# Mutating a minibinder against 6-phosphogluconolactonase

The target is a cyanobacterial 6-phosphogluconolactonase, or possibly one domain of it: MTVFNIHRAKDQVTLAQLTSEYVSKTIIAELKTKERFQIALSGGSTPCMAYSLLREENLPWNLVDVVLGDERWVSHQDESSNALMLRRTLMASGPGAKACFHPIPTTELNTPEDSVSEFSKVINHLCEGDPPRFDLILLGLGEDGHTASLFPNSQSLYVKGAYATIGQGKGQQRISLTAEVLCSAAKVIFLVSGESKQIALKRLLDPLESFERTPARLVKPDSEVIIFTDEAAAKLI

The starting design is a 76-residue minibinder: MRSSYAGLSEKEIEQLELDRQIAIIPETVDALMAEIPGGAMTPEERKQKKKALLRAMFSPLIEYFDAKVAERERLQ

Structure prediction before any mutation:
Amino acid sequence: MTVFNIHRAKDQVTLAQLTSEYVSKTIIAELKTKERFQIALSGGSTPCMAYSLLREENLPWNLVDVVLGDERWVSHQDESSNALMLRRTLMASGPGAKACFHPIPTTELNTPEDSVSEFSKVINHLCEGDPPRFDLILLGLGEDGHTASLFPNSQSLYVKGAYATIGQGKGQQRISLTAEVLCSAAKVIFLVSGESKQIALKRLLDPLESFERTPARLVKPDSEVIIFTDEAAAKLI
Amino acid sequence: MRSSYAGLSEKEIEQLELDRQIAIIPETVDALMAEIPGGAMTPEERKQKKKALLRAMFSPLIEYFDAKVAERERLQ
């Protein structure tokens, strides 16, 4: 049974501060006993403020491996690239610029299948365990209930025995971590903000909600799932 | 520029525009901070000023897009 630990912030600014502080403290705590920290991050506008605050923290960033949980099949210079967004936020300047970023390969390869293969090798090299165990995965929640690029009613929801998969979202191919990798993480946080997310957040918390309609329901790590949300998104819970 | 919008709904395009505008805020903050002479602030004062600028720039943009969503919902 999935256990949720819900942290409500009054607004988006407070939410970003809490998220940044949690990530920073988690990195410090894990590095007391580990040589490196592996984190998977999401794109989208919701985490941008948190990333911008986090980059200013004086952490041993050269010991932090950053991957994306998913990426659009576009050039990393494309405005829709999650890699471009991270380079402009978390790693643009300041201490965070020293993070070890491992972008998902995209159009520099011939096919999305090649990208799945290469990305799987990278995360298997960075992380211990099978599936590879990230120390922290930060996820968003779409209005439609998707997370990473695991979309409602898609074949990607059923992929077993693989670390990455090809998703299809709104006419774009994507490369995504699989549900199995999301479930293997030591800690998972969902960052959920705004009125438009109220229904999706309620569905995520509903034990009767199908993962076919709300794919974020597939995220069932052994640990509790942490939810950082603001009052606007939390009105129905 | 608009070629990345092919096949997207108007709502999806608005979200991409929001994402893009938000993503340049850190660079804008860095440019504003670069106008402050070195040594005028302690490292902690600079960190707090950056956080204040981030708050000032993120909040109005998010409020603007929230208002657009609410307006669309009223027109349905």
């Amino acid at each position: 049974m999935t256990v949720f630990n819900i942290h409500r912030a009054k607004d988006q600014v407070t939410l970003a501060q809490l998220t940044s502080e949690y990530v920073s403290k988690t990195i410090i705590a894990e590095l007391k006993t580990k040589e490196r920290f592996q984190i998977a991050l999401s794109g989208g506008s919701t985490p941008c403020m948190a990333y911008s605050l986090l980059r200013e923290e004086n952490l041993p960033w050269n010991l932090v491996d950053v991957v994306l949980g998913d990426e659009r099949w576009v050039s990393h210079q494309d405005e829709s690239s999650n890699a471009l967004m991270l380079r402009r936020t978390l790693m643009a300047s300041g201490p965070g610029a020293k993070a070890c970023f491992h972008p998902i390969p995209t159009t520099e390869l011939n096919t999305p299948e090649d990208s799945v293969s290469e990305f799987s090798k990278v995360i298997n090299h960075l992380c211990e365990g099978d599936p590879p165990r990230f120390d922290l995965i930060l996820l968003g929640l779409g209005e439609d209930g998707h997370t990473a690029s695991l979309f409602p009613n898609s074949q990607s929801l059923y992929v077993k025995g693989a670390y990455a998969t090809i998703g299809q979202g709104k006419g774009q191919q994507r490369i995504s971590l699989t549900a199995e990798v999301l479930c293997s993480a030591a800690k998972v946080i969902f960052l959920v903000s705004g009125e438009s997310k109220q229904i999706a957040l309620k569905r995520l918390l509903d034990p009767l909600e199908s993962f076919e309609r709300t794919p974020a329901r597939l995220v069932k790590p052994d640990s509790e799932v942490i939810i950082f949300t603001d009052e606007a998104a939390a009105k129905l819970i | 520029m608009r070629s990345s919008y092919a096949g997207l709904s108007e709502k999806e395009i608005e979200q991409l525009e929001l994402d893009r505008q938000i993503a340049i805020i850190p660079e804008t903050v860095d440019a504003l901070m670069a106008e402050i002479p070195g040594g005028a602030m302690t490292p902690e004062e600079r960190k707090q000023k950056k956080k204040a600028l981030l708050r000032a720039m993120f909040s109005p943009l998010i409020e603007y897009f929230d208002a657009k969503v609410a307006e669309r919902e009223r027109l349905q």

The site is largely helical. At its centre, target residues Ser45, Cys48, Met49, Ser52 and Leu53 offer a mix of small polar and nonpolar side chains, with Gln12 and Val13 on another helix nearby. Around them lie charged target residues, including Arg55, Glu56, Glu57 and Glu79. The binder's first helix runs past the target's Ser45, Cys48 and Thr89, while its second covers Met49, Ser52 and Leu53 and reaches Val13.

All structures and binding effects described here are computed predictions, not experimental findings. Each trial mutates the working design, meaning the best design so far, and is compared with it.

Trial 1. The binder takes glutamate in place of Gln15 and valine in place of Ile22 on the first helix, and proline in place of Ser59 on the second. The predicted verdict is a greatly improved binder. Gln15 hydrogen-bonds to the target's Ser45, whereas Glu15 forms a salt bridge with the target's Lys170, although it also approaches the like charge of Glu143. Val22 keeps isoleucine's contact with target Cys48 and adds Ser45. Ser59 only grazes target Val13, but the nonpolar proline ring rests against both Val13 and Met49. Elsewhere, binder Leu18 and Asp19 gain contacts with target Ser45 and Gly44, respectively. A closer fit of both helices plausibly explains the gain, though no single mutation can be credited. All three are carried forward.

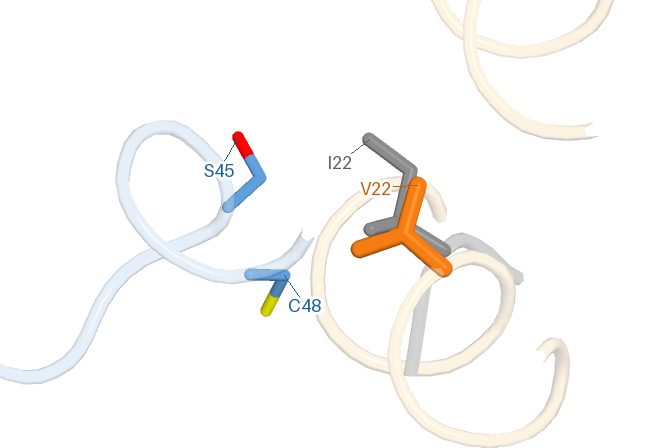
Valine in place of binder Ile22, beside target Ser45 and Cys48, with the old side chain gray, the new one orange and target residues blue. Only one of the repeated predictions is pictured each time, with dashes for its possible hydrogen bonds; the text goes by what most predictions agree on, which may be fewer bonds.

Trial 2. The outcome of glutamine in place of Pro26, in the binder's first helix, is a predicted gain in binding. Proline touches the target's Thr89 but has no hydrogen bond to donate. Glutamine lies against target Ser52, Arg55 and Thr89, and hydrogen-bonds to Ser52 and to the backbone of Arg88 and Thr89. Its amide seems well suited to bridging a target helix and the neighbouring loop, and removing a proline may also relieve strain in the binder's helix. Nearby, binder Asp19 gives up its contact with target Gly44 and its hydrogen bond to the Ser45 backbone, settling against Cys48 and Met85. Gln26 joins the working design.

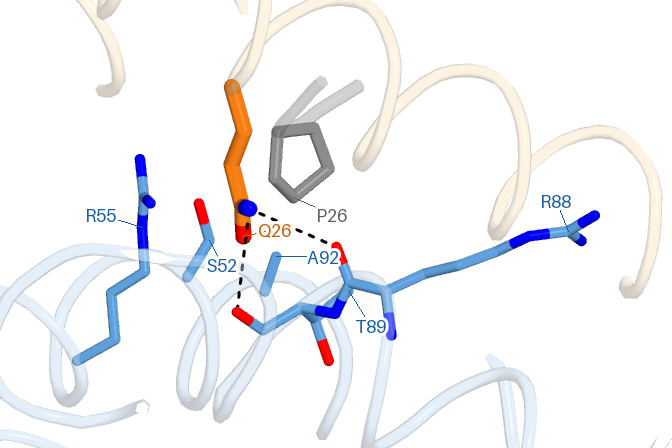
Glutamine in place of binder Pro26, with target Ser52, Arg55, Arg88, Thr89 and Ala92.

Trial 3. The mutations are methionine in place of Asp19 on the binder's first helix and alanine in place of Lys47 on its second. Together they are predicted to stabilize binding. Asp19 holds a charge against the target's Cys48 and Met85, which are poor partners for a carboxylate. Methionine, flexible and uncharged, lies along target Gly44, Ser45 and Cys48. Ala47 still touches target Glu56 but loses lysine's salt bridge to Glu57. A reasonable inference is that better matched packing at position 19 outweighs the lost ion pair, although neither mutation is tested alone. Both enter the working design.

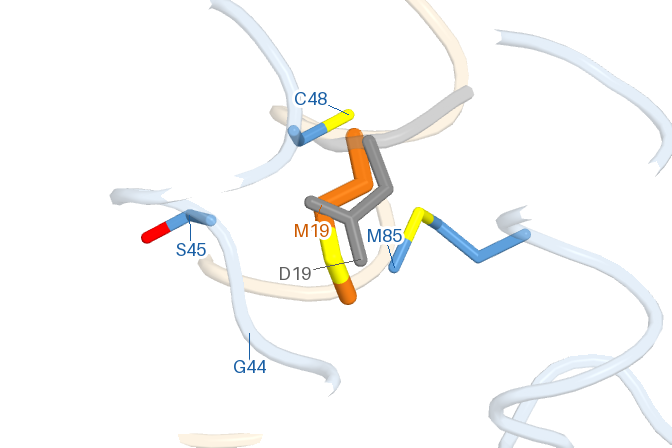
Methionine in place of binder Asp19, with target Gly44, Ser45, Cys48 and Met85.

Trial 4. A binder with tyrosine in place of Ser3, valine in place of Met33 and lysine in place of Glu35 is expected to bind about on par with the working design. Position 3 is in a loop and the other two are in the first helix. None holds a lasting contact with the target before or after mutation, which fits the lack of effect. Elsewhere, binder Glu12 reaches target Lys170 and binder Gln26 adds a hydrogen bond to target Arg55, while binder Ala47 leaves target Glu56. The mutations are not kept.

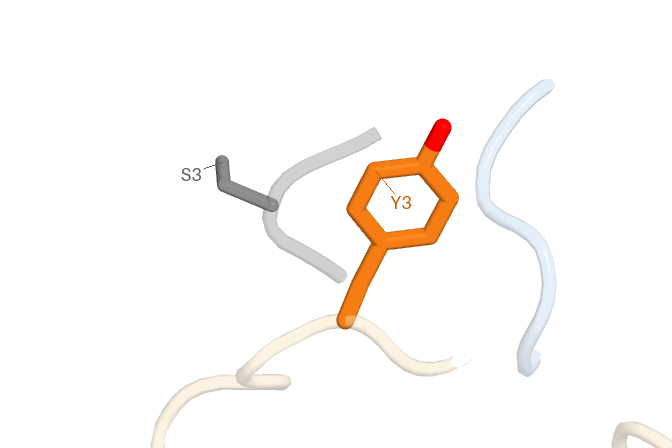
Tyrosine in place of binder Ser3, with the old binder laid onto the new pose and no target residue close enough to draw.

Trial 5. Tyrosine in place of Ser3 now comes with histidine in place of Leu16, on the binder's first helix. For predicted binding, the pair is inconsequential. Tyr3 again finds no steady partner. His16 preserves leucine's contact with target Ser80 and adds a hydrogen bond to the backbone of Glu79. Binder Phe58 gains a contact with target Leu53, but the binder's Leu18, Ala47 and Leu54 lose theirs with target Ser45, Glu56 and Ser52, respectively. The gains and losses may simply cancel, and the working design stays as it is.

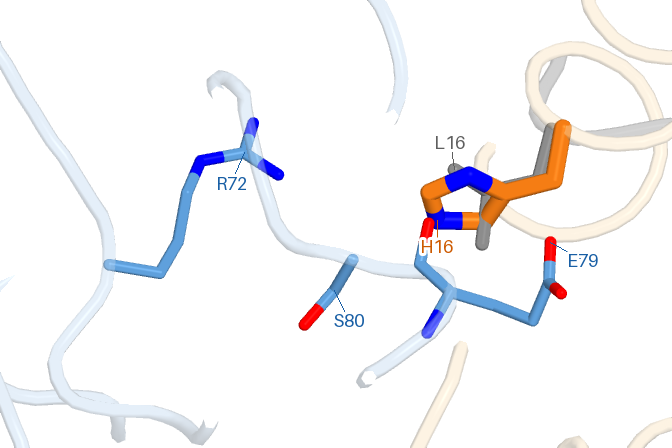
Histidine in place of binder Leu16, with target Arg72, Glu79 and Ser80.

Trial 6. With lysine in place of Leu54, on the binder's second helix, predicted binding is greatly weakened relative to the working design. Leucine sits against the target's Ser52 and Leu53, in the middle of the site. The variant cannot be placed reliably on the target, so its new contacts are unknown. Lysine probably fits this surface less well than branched, nonpolar leucine, and partly shielding its charge from water would carry a cost. Leu54 stays.

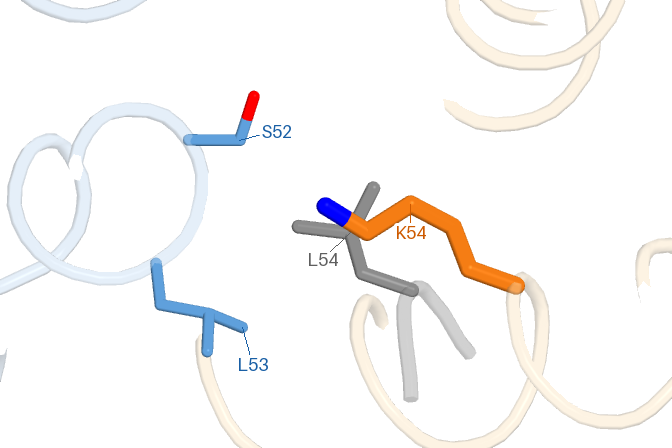
Lysine in place of binder Leu54, laid onto the earlier design's pose, with target Ser52 and Leu53.

Trial 7. The binder receives histidine in place of Leu16, lysine in place of Leu54 and arginine in place of Met57. The computed verdict is a severely impaired binder. No dependable bound arrangement emerges. In the working design, Leu16 touches target Ser80, and Met57, on the second helix, has no regular partner. Since His16 is tolerated in trial 5 and Lys54 alone is damaging in trial 6, losing leucine's packing against target Ser52 and Leu53 is the likeliest cause, though Arg57 may contribute. Nothing is carried forward.

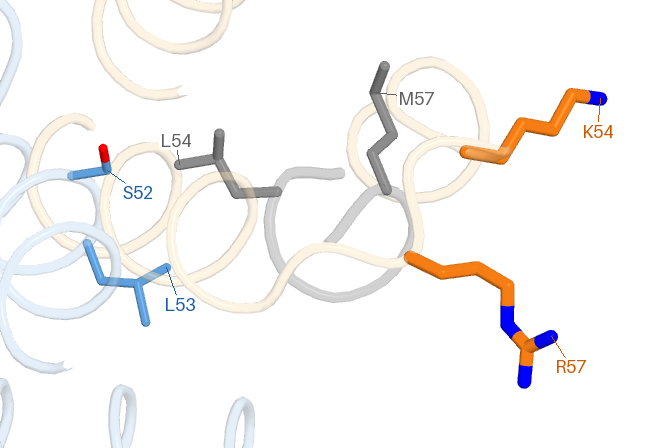
Arginine in place of binder Met57 and lysine in place of Leu54, laid onto the earlier design's pose, with target Ser52 and Leu53.

Trial 8. The outcome of glutamine in place of Glu15 and asparagine in place of Met19, both on the binder's first helix, is a large predicted loss of binding. In the current working design, Glu15 hydrogen-bonds to both the side chain and backbone of target Ser45, while Met19 covers target Gly44, Ser45 and Cys48. The variant's position on the target is uncertain. Glutamine removes a charge that may strengthen those hydrogen bonds, and asparagine restores a short polar side chain much like the original aspartate. Either or both could loosen this end of the interface. Glu15 and Met19 remain.

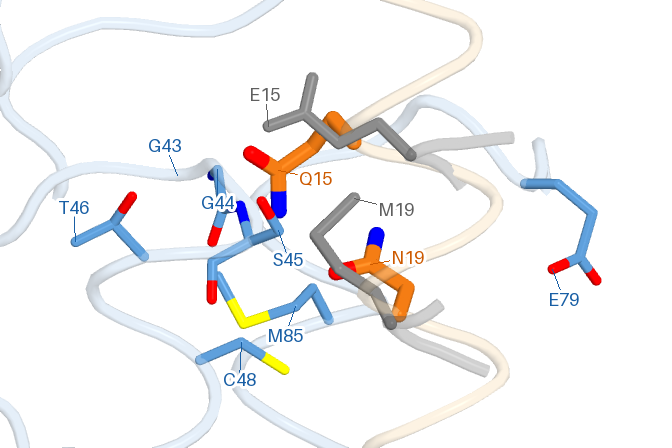
Asparagine in place of binder Met19 and glutamine in place of Glu15, laid onto the earlier design's pose, with target residues including Gly44, Ser45, Cys48 and Met85.

Trial 9. This variant combines tyrosine in place of Ser3, histidine in place of Leu16 and lysine in place of Leu54. The change is modelled as roughly neutral for binding. Here Lys54 keeps leucine's packing against target Ser52 and Leu53, hydrogen-bonds to the side chain and backbone of Ser52, and forms a salt bridge with Glu56, despite the target's positive Arg55 nearby. Tyr3 now touches target Glu79, and His16 bonds to that residue's backbone while resting on Ser80. Lysine can evidently be accommodated when its charged tip finds partners. Tyr3 and His16 may together steady that arrangement, but one prediction is thin evidence. The working design is unchanged.

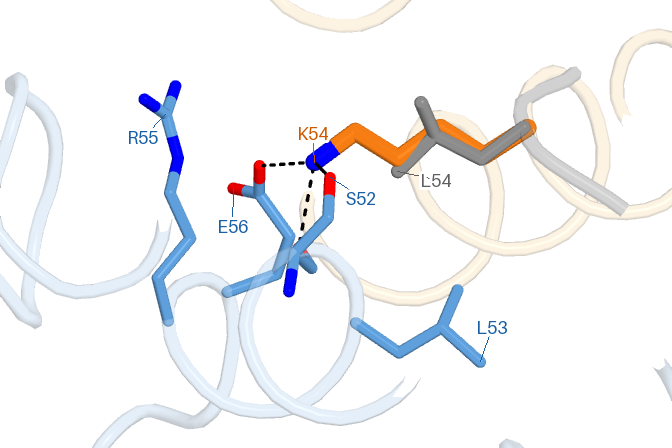
Lysine in place of binder Leu54, with target Ser52, Leu53, Arg55 and Glu56.

Trial 10. A binder with valine in place of Ala40 and lysine in place of Leu54 is expected to bind far more weakly than the working design. Ala40 lies in a loop with no persistent target contact, and the variant yields no trustworthy complex. The result resembles that of Lys54 alone, suggesting that a larger loop residue does not make up for disturbing the contact with target Ser52 and Leu53. Both mutations are dropped.

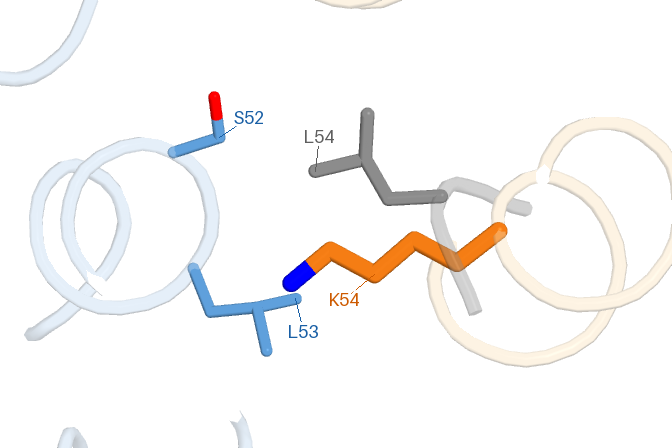
Target Ser52 and Leu53 beside lysine in place of binder Leu54, with the variant laid onto the earlier design's pose.

Trial 11. Tyrosine in place of Ser3 is paired with lysine in place of Leu54. For predicted binding, this is very harmful. Binder Ser3 has no steady contact to lose, so the leucine against target Ser52 and Leu53 is again the probable loss, although the new contacts cannot be read. This variant differs from that of trial 9 only in lacking His16, so Tyr3 by itself does not offset the lysine. Neither mutation is retained.

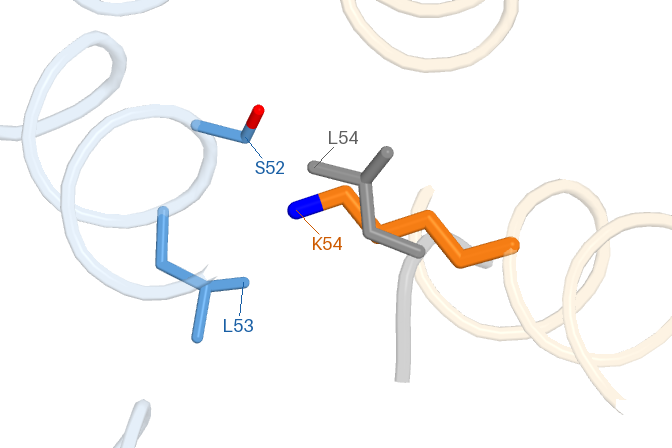
Lysine in place of binder Leu54, superimposed on the earlier design's pose near target Ser52 and Leu53.

Trial 12. With lysine in place of Leu54 and glutamate in place of Tyr64, both on the binder's second helix, computed binding is much weakened relative to the working design. Tyr64 does not consistently touch the target, and the variant has no well-defined placement. Glutamate cancels the added charge overall, so the trouble with Lys54 seems to be local, at target Ser52 and Leu53, rather than a matter of net charge. The working design stands.

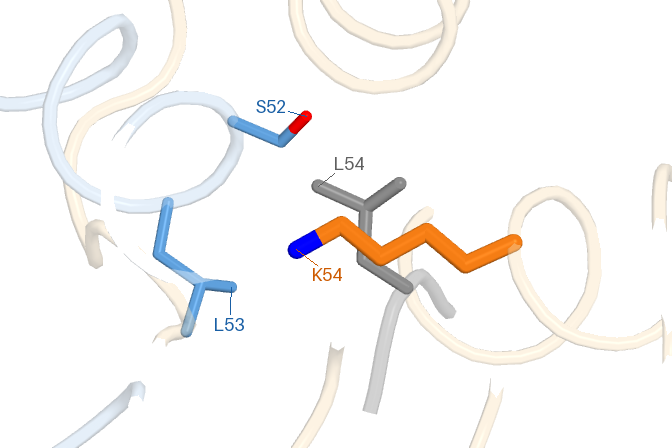
Binder position 54 with lysine in place of leucine, laid onto the earlier design's pose beside target Ser52 and Leu53.

Trial 13. The binder takes glutamine in place of Leu18, tyrosine in place of its own Arg55 and methionine in place of Ile62. The predicted verdict is a greatly impaired binder. All three original residues touch the target: Leu18, on the first helix, meets Ser45, while on the second, binder Arg55 lies against Val13 and Gln17, and Ile62 against Gln12 and Met49. The mutations make one contact polar, exchange a flexible charged chain for a ring, and remove a branched shape. Any of these could spoil the fit, and without a reliable complex or separate tests they cannot be told apart. None is adopted.

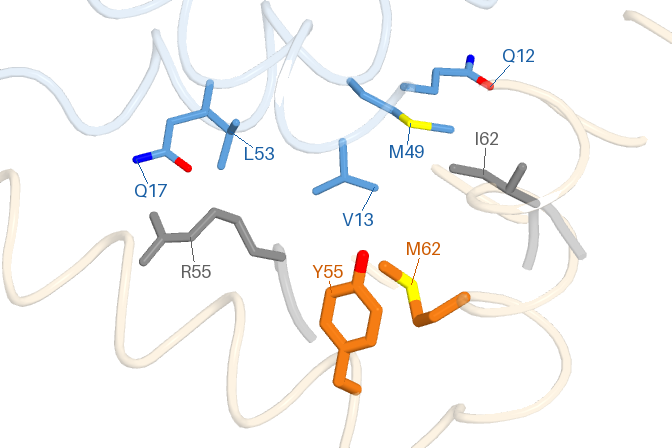
Methionine in place of binder Ile62 and tyrosine in place of binder Arg55, laid onto the earlier design's pose, with target Gln12, Val13, Gln17, Met49 and Leu53.

Trial 14. The outcome of glutamine in place of Glu27 together with lysine in place of Leu54 is a large loss of modelled binding. Glu27, on the binder's first helix, has no stable target partner, and how the variant would dock is unresolved. Replacing the leucine that meets target Ser52 and Leu53 could account for the whole result, so little can be learned about Gln27. Both mutations are set aside.

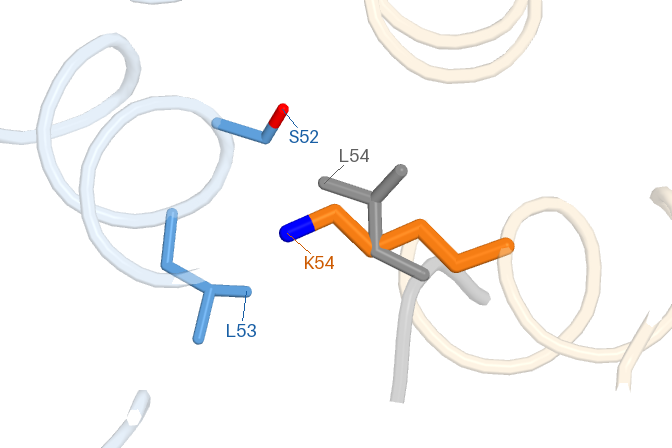
Lysine in place of binder Leu54, overlaid on the earlier design's pose with target Ser52 and Leu53.

Trial 15. The sole mutation is valine in place of Met33, on the binder's first helix. It is predicted to be strongly destabilizing for binding. Met33 makes no sustained target contact and the variant cannot be positioned with confidence, so the contacts do not explain this result. Valine generally suits helices less well than methionine, but the same mutation is tolerated alongside two others in trial 4, so any such penalty would have to depend on context. Met33 stays.

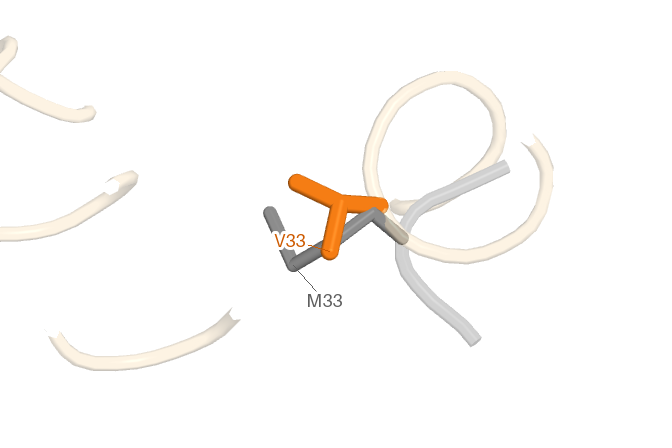
Valine in place of binder Met33, laid onto the earlier design's pose, with no target residue close enough to draw.

The best design overall is the one from trial 3: MRSSYAGLSEKEIEELELMRQVAIIQETVDALMAEIPGGAMTPEERAQKKKALLRAMFPPLIEYFDAKVAERERLQ

It differs from the start by Glu15, Met19, Val22, Gln26, Ala47 and Pro59. It is predicted to bind far better than the starting design, and its interface is modelled with confidence.

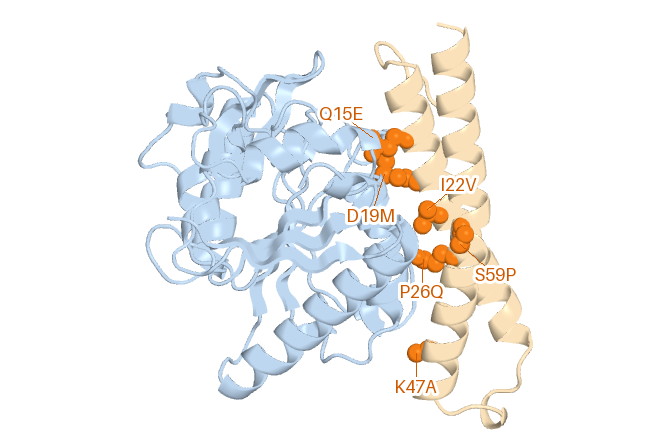
The whole final complex, with the target pale blue, the binder pale orange and the side chains that differ from the start as orange spheres.

On the binder's first helix, the predictions favor nonpolar side chains, here Leu18, Met19 and Val22, over the target's Gly44, Ser45, Cys48 and Met49. Hydrogen-bonding residues flank this patch: binder Glu15 engages target Ser45, and binder Gln26 links target Ser52 to the backbone of Arg88 and Thr89. Gln26 is the only gain demonstrated by a single mutation.

On the second helix, they favor a nonpolar face of Leu54, Phe58, Pro59 and Ile62 across the target's Ser52, Leu53, Met49, Val13 and Gln12. Complementary charges line the edges, with binder Lys11, Arg20, Asp30, Lys50 and Lys51 pairing with target Glu143, Glu79, Arg55, Glu56 and Glu57, respectively, though these pairs are not tested directly. Binder position 47 appears not to need a charge, and position 16 can accept histidine.

The predictions disfavor lysine at binder position 54, which is tolerated only with both Tyr3 and His16 and brings no gain even then. They also argue against putting neutral amides at 15 and 19 together, and against combining Gln18, Tyr55 and Met62. Finally, they favor keeping Met33, a reminder that a residue with no steady target contact is not always free to change.